Q: The target is a DUF960 domain-containing protein from Liquorilactobacillus: MNEINIFYTQKVKETVPRELQAVCWQLLNKRRRNNQVLALVQRFEFTIQSQQLFLKYEDKNYSKVFEIKNCKHLFKGTLWVIVQSTRATMVFPEEVNEEKSEDGIQ

The starting design is an 87-residue minibinder: SAERERERLVEEVFEEMRRRGRVDEERAKEYQRQALDELTVEQGREVLRLFRRRAERIARRGGMSAEEMKEALFRAFLQIMLRVLAQ

Folding the sequences together gives this model.
């Protein structure tokens, strides 16, 4: 497994605190460095419980919950990372179906 | 068996791609692997149904080079697969 190119949408750039983006990439890359085979969709769900930030990270065969301590920003929402052979793209789930017309070009 | 049915459904998607345009065979192998790992038989049927409709729509639009057609078809397959997985 060689290097993988990282991408994200404009909406992710504008909406998700960079610190939390970095946590997601760090967790994903830790699995890659440990030679784990990642499924196509890597799911990251941020929730807030009692003013504490939690991140559920899962794919088809992996699931783990992390408490994110000392984060300056609270964030609630779901992100996906779509993992392909040479690239990984961070998106909001709603962005995977951006086609609103019959033309279907995205 | 369910495994053979999944394999057949995924192969039909790639045969549809080949029929309508050029296919990067190494990239196709990667997508095939991902589809077989992620989809159930029922999801595979839905992906095939949606892909055939989308591919026909893309082809009717016209004005695309062979390379543009190839990229549009791969992108359509990925988007449909992700949509089905998100349900």
């Amino acid at each position: 497994m060689n290097e993988i190119n990282i991408f994200y949408t404009q909406k992710v750039k504008e909406t998700v605190p960079r610190e939390l983006q970095a946590v997601c990439w760090q967790l994903l890359n830790k699995r890659r460095r440990n030679n784990q085979v990642l499924a196509l969709v890597q799911r990251f769900e941020f929730t807030i419980q009692s003013q504490q930030l939690f991140l559920k990270y899962e794919d088809k065969n992996y699931s783990k919950v992390f408490e994110i301590k000392n984060c300056k920003h609270l964030f609630k929402g779901t992100l996906w990372v779509i993992v392909q052979s040479t690239r990984a793209t961070m998106v909001f789930p709603e962005e995977v179906n951006e086609e609103k017309s019959e033309d279907g070009i995205q | 068996s369910a495994e053979r049915e999944r394999e057949r459904l995924v192969e039909e998607v790639f045969e549809e791609m080949r029929r309508r345009g050029r296919v990067d065979e190494e990239r196709a192998k990667e997508y095939q692997r991902q589809a077989l790992d992620e989809l159930t038989v029922e999801q595979g049927r839905e992906v095939l149904r949606l892909f055939r409709r989308r591919a026909e729509r893309i082809a009717r639009r016209g004005g695309m080079s062979a390379e543009e057609m190839k990229e549009a078809l791969f992108r359509a397959f990925l988007q449909i697969m992700l949509r089905v997985l998100a349900q």

Where do they meet?

A: Mainly binder helices 2 and 4 cover a largely hydrophobic target patch around Leu40, Trp80, Ile82 and Val96, with backbone hydrogen-bonding groups alongside. All structures and binding effects here are computed predictions, not measurements.

Q: Do tyrosines in place of the binder's Arg54 and Gln79 improve recognition of the target?

A: No, predicted recognition is about the same. Tyr54 hydrogen-bonds to target Glu99, which arginine only grazed, while position 79 stays peripheral. Binder Gln34 loses its bond to the target's Val83 backbone, perhaps offsetting that gain. The start remains the incumbent, the best design so far and the basis of the next trial.

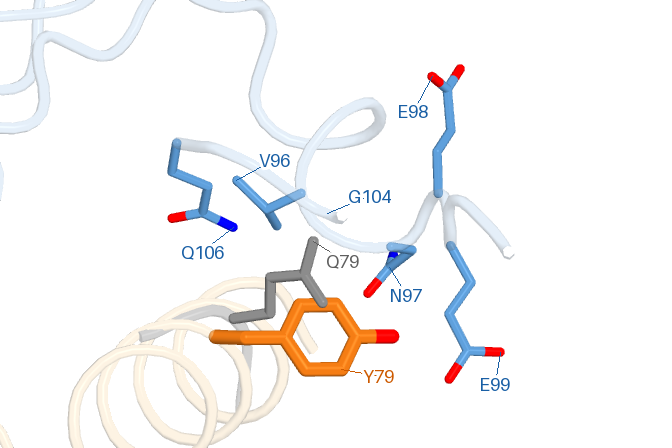
Tyrosine (orange) in place of Gln79 (gray), with target residues in blue, including Val96, Asn97 and Glu99. Throughout, dashed lines are the polar contacts of just the one model drawn; the text goes by what most predictions agree on, which may be fewer bonds.

Q: Is binding tighter, looser or the same with methionine in place of binder Arg61?

A: About the same, as modelled. Arginine only brushes target Asp103 and Ile105, and methionine makes no lasting contact, so little seems at stake.

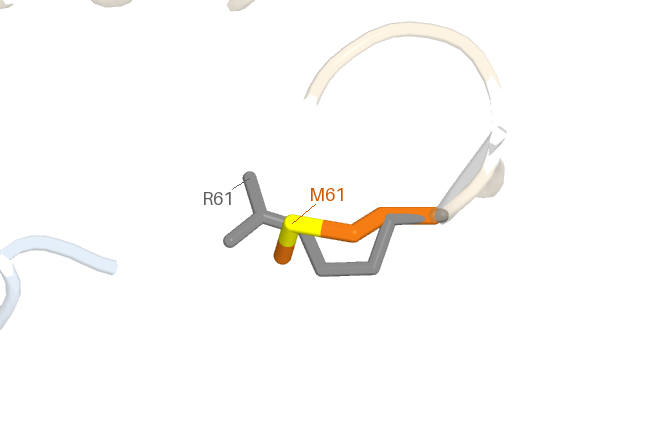
Methionine in place of Arg61, with the old binder overlaid on the new pose and no target residue nearby.

Q: What does phenylalanine in place of binder Glu38 do to binding?

A: Predicted binding weakens. Glutamate lies against target Leu40 and hydrogen-bonds to its backbone, whereas the variant has no reliable placement. A phenyl ring cannot make that bond, a plausible cause.

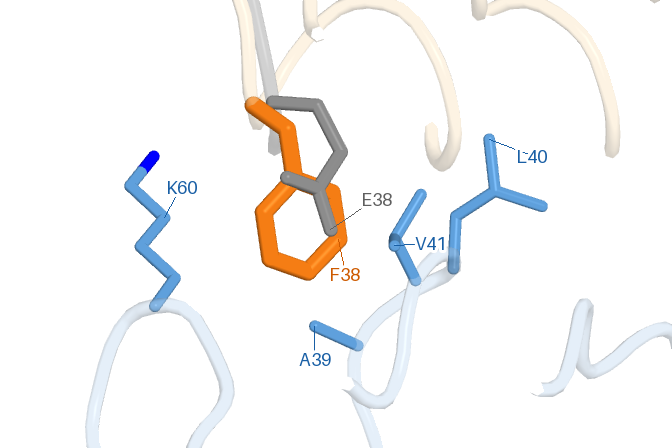
Phenylalanine in place of Glu38, overlaid on the earlier pose beside target Ala39, Leu40, Val41 and Lys60.

Q: Does leucine in place of binder Phe74 improve recognition?

A: No, computed recognition is essentially unaffected. Neither residue steadily touches the target. Binder Met81 loses its contact with target Leu40, apparently at little cost.

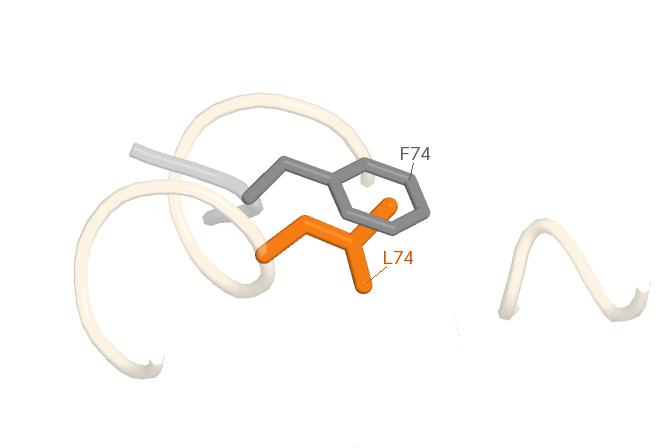
Leucine in place of Phe74, with no target residue close enough to show.

Q: What is the verdict on glycine in place of binder Ala86?

A: Looser, by prediction. Alanine's methyl rests on target Trp80, and the variant's pose is uncertain. Glycine removes that methyl and may also fray the end of helix 4.

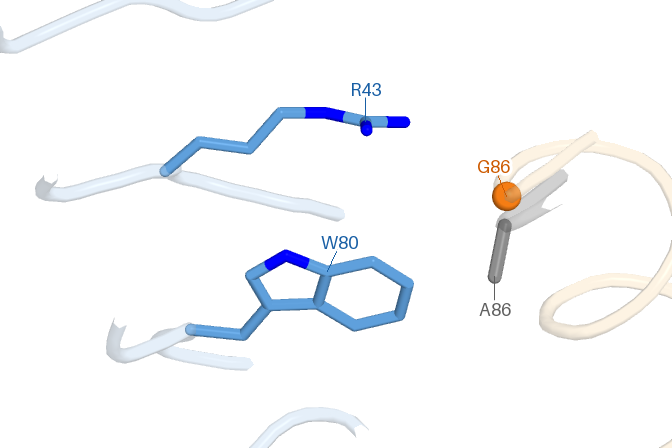
Glycine in place of Ala86, near target Arg43 and Trp80.

Q: What consequence does serine in place of binder Leu85 have?

A: Binding is expected to weaken, with no dependable pose. Leucine only skims target Leu40, Val41 and Arg43, so contacts explain little. Its hydrophobic bulk or helix preference may matter.

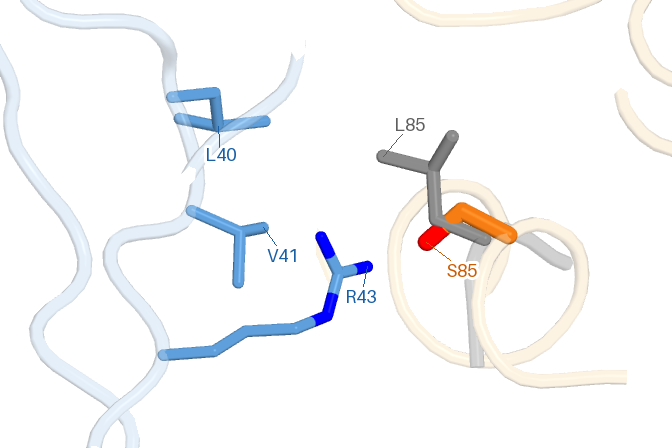
Serine in place of Leu85, overlaid on the earlier pose beside target Leu40, Val41 and Arg43.

Q: Does the binder recognize its target better with isoleucine in place of Leu78 and phenylalanine in place of Leu85?

A: No, predicted recognition worsens. Leu78 sits against target Leu40, with Leu85 nearby, and the variant cannot be placed reliably. Both replacements are hydrophobic, suggesting that shape matters, but either could be responsible.

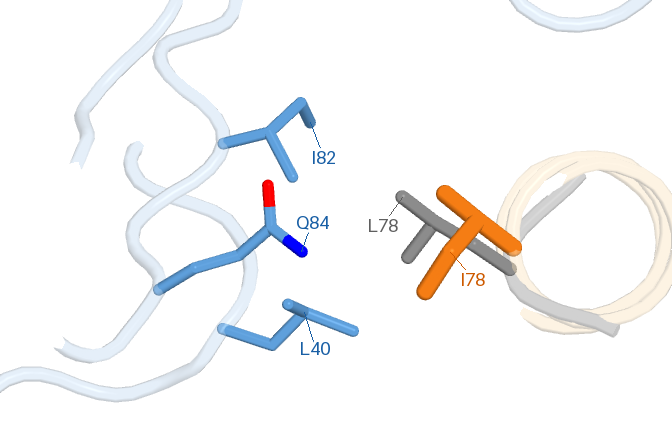
Isoleucine in place of Leu78, overlaid on the earlier pose beside target Leu40, Ile82 and Gln84.

Q: Tighter, looser or the same with lysine in place of binder Tyr31?

A: Looser, as computed. Tyrosine hydrogen-bonds to target Gln84, while the variant's placement is unclear. Flexible lysine may fail to position a polar group as the rigid ring does.

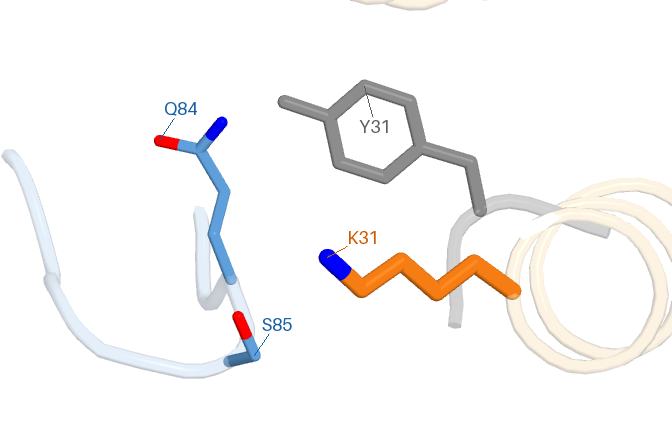
Lysine in place of Tyr31, near target Gln84 and Ser85.

Q: What follows from tryptophan in place of Asp37 and isoleucine in place of Ala86 on the binder?

A: Modelled binding weakens, and no convincing pose emerges. In the incumbent, Asp37's backbone hydrogen-bonds to target Lys60, and Ala86 meets target Trp80. Added bulk at either position could disturb the fit.

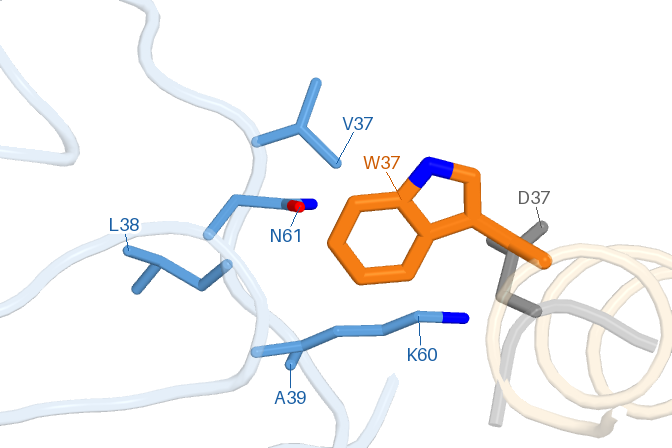
Tryptophan in place of Asp37, near target Leu38, Ala39 and Lys60.

Q: Does arginine in place of binder Gln34 improve recognition?

A: Yes, predicted recognition improves. Both residues lie against target Leu40 and hydrogen-bond to the target's Val83 backbone, so the contacts alone do not explain it. Arginine's longer, charged side chain may suit backbone carbonyls better. This variant becomes the incumbent.

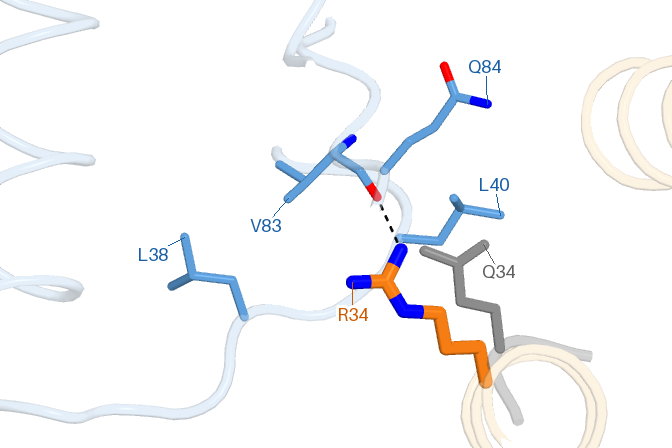
Arginine in place of Gln34, near target Leu38, Leu40, Val83 and Gln84.

Q: What is the verdict on leucine in place of binder Ala86?

A: Looser, by prediction. Leucine still meets target Trp80, but the binder shifts. Its Glu30, Tyr31 and Arg34 gain contacts with target Ser85, Gln84 and Leu38, respectively, without compensating. Since glycine also fares worse, alanine's size appears to fit best.

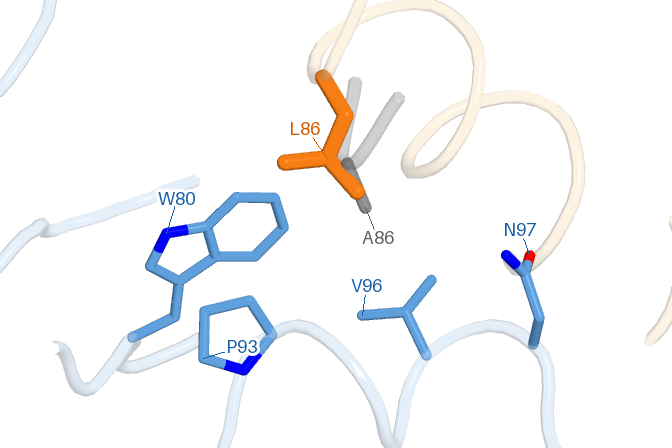
Leucine in place of Ala86, near target Trp80, Pro93, Val96 and Asn97.

Q: How does binding respond to tyrosine in place of Phe14 and isoleucine in place of Gln32 on the binder?

A: Predicted binding becomes far stronger. Neither position steadily touches the target, before or after. However, binder Arg34 adds hydrogen bonds to the backbone of target Leu38 and Ala39, and binder Asp37 settles against target Lys60, while binder Leu78 and Leu82 leave target Leu40. The mutations may adjust how the helices sit together, though their contributions cannot be separated. Both join Arg34 in the incumbent.

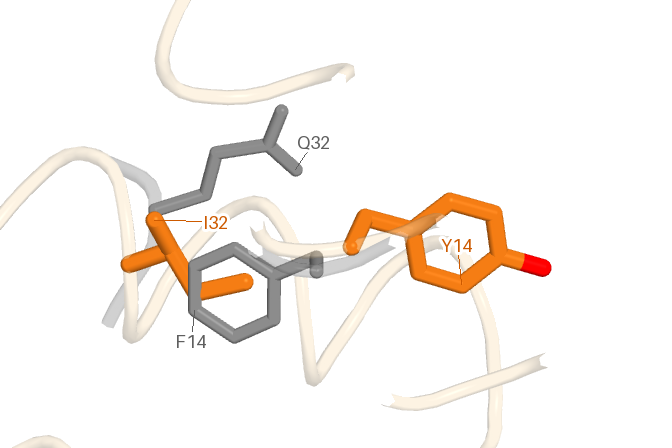
Tyrosine in place of Phe14 and isoleucine in place of Gln32, with no target residue nearby.

Q: Does arginine in place of binder Gln79 confer better recognition?

A: No, modelled recognition is about the same. Glutamine grazes target Ile105, whereas arginine hydrogen-bonds to the target's Glu98 backbone. Binder Glu38 also gains a salt bridge with target Arg43. Such polar contacts may barely repay the cost of shedding water, and the incumbent stays.

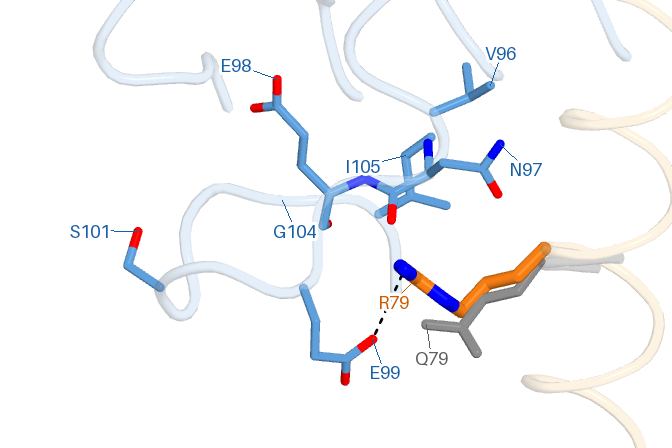
Arginine in place of Gln79, near target Glu98, Glu99 and Ile105.

Q: Tighter, looser or the same with leucine in place of Arg34 and lysine in place of Gln79 on the binder?

A: Far looser, as computed. Leucine keeps the contact with target Leu40 but loses arginine's bonds to the target backbone at Leu38, Ala39 and Val83. Lysine only brushes target Ser101 and Asp103. The lost bonds are a plausible cause, although this trial isolates neither mutation.

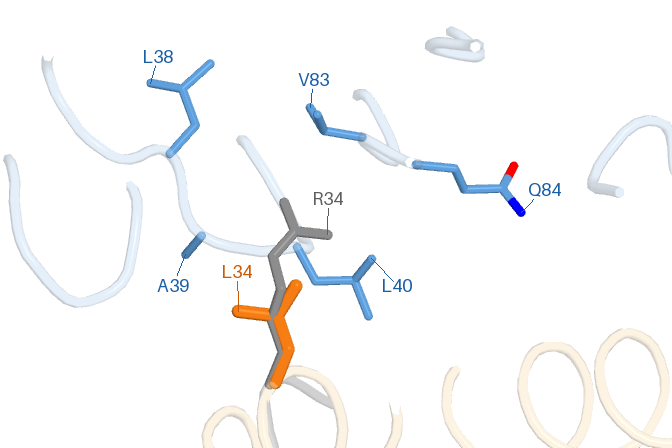
Leucine in place of Arg34, near target Leu38, Ala39, Leu40 and Val83.

Q: What consequence does arginine in place of binder Leu82 have?

A: Binding is predicted to become far weaker. Leucine nestles among target Ile82, Val96 and Ile105, and the variant has no trustworthy pose. Burying a charge among those hydrophobic side chains is probably costly.

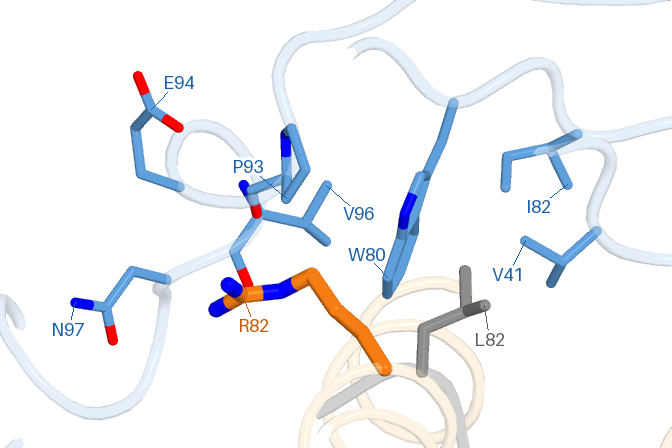
Arginine in place of Leu82, near target Trp80, Ile82 and Val96.

Q: Is recognition improved by serine in place of Arg34 and lysine in place of Leu85 on the binder?

A: No, predicted recognition worsens greatly. Serine loses arginine's bonds to the target backbone and scarcely reaches target Leu40. Lysine keeps leucine's contacts with target Val41 and Trp80 but brings a charge near them. Either mutation could contribute.

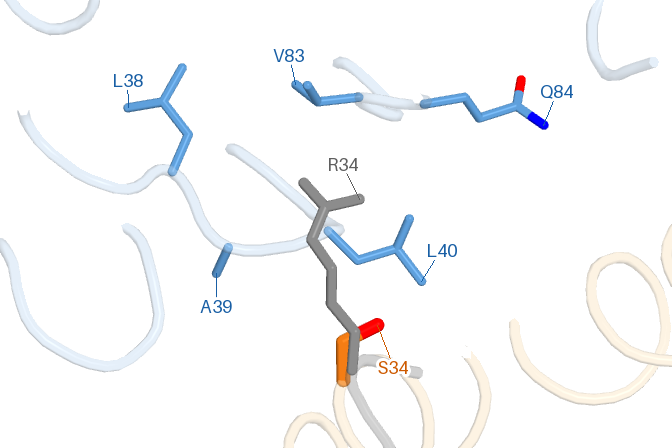
Serine in place of Arg34, near target Leu38, Ala39, Leu40 and Val83.

Q: What is the verdict on alanine in place of binder Met81?

A: About the same, as modelled. Alanine gives up methionine's contact with target Leu40. Perhaps in compensation, binder Leu78 meets target Leu40 and Gln84, and binder Glu38 forms a salt bridge with target Arg43. The incumbent stays.

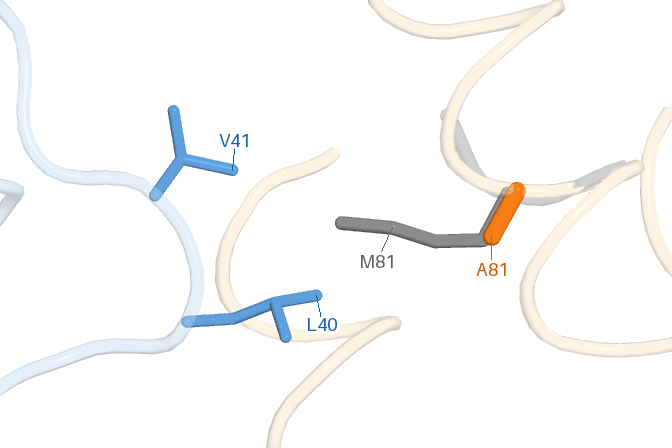
Alanine in place of Met81, near target Leu40 and Val41.

Q: Which design is best overall?

A: The one carrying Tyr14, Ile32 and Arg34, predicted to bind far better than the start through a confidently modelled interface: SAERERERLVEEVYEEMRRRGRVDEERAKEYIRRALDELTVEQGREVLRLFRRRAERIARRGGMSAEEMKEALFRAFLQIMLRVLAQ

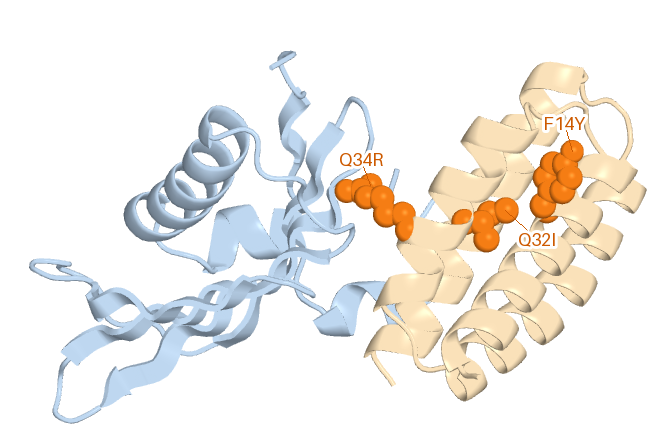
The final complex, with the target pale blue, the binder pale orange and the mutated side chains as orange spheres.

Q: What does this target want from a binder?

A: The predictions favor polar side chains on helix 2 that lie against target Leu40 while bonding to the target's backbone. Binder Arg34 reaches target Leu38, Ala39 and Val83 this way, and binder Glu38 reaches target Leu40 and Val41. Beside them, binder Asp37 engages target Lys60. The binder's Tyr14 and Ile32, as a pair, appear to help indirectly.

On helix 4, they favor closely fitted hydrophobic residues: Leu82 against target Ile82, Val96 and Ile105, Leu85 against target Val41 and Trp80, and small Ala86 against that same tryptophan. Binder Arg75 also bonds to target Gln106, though its importance is untested.

Binder positions 54, 61, 74, 79 and 81 tolerate some change without predicted gain. The predictions disfavor charge at 82, phenylalanine at 38, lysine at 31, serine at 85 and resizing Ala86, while paired mutations caution against giving up Arg34.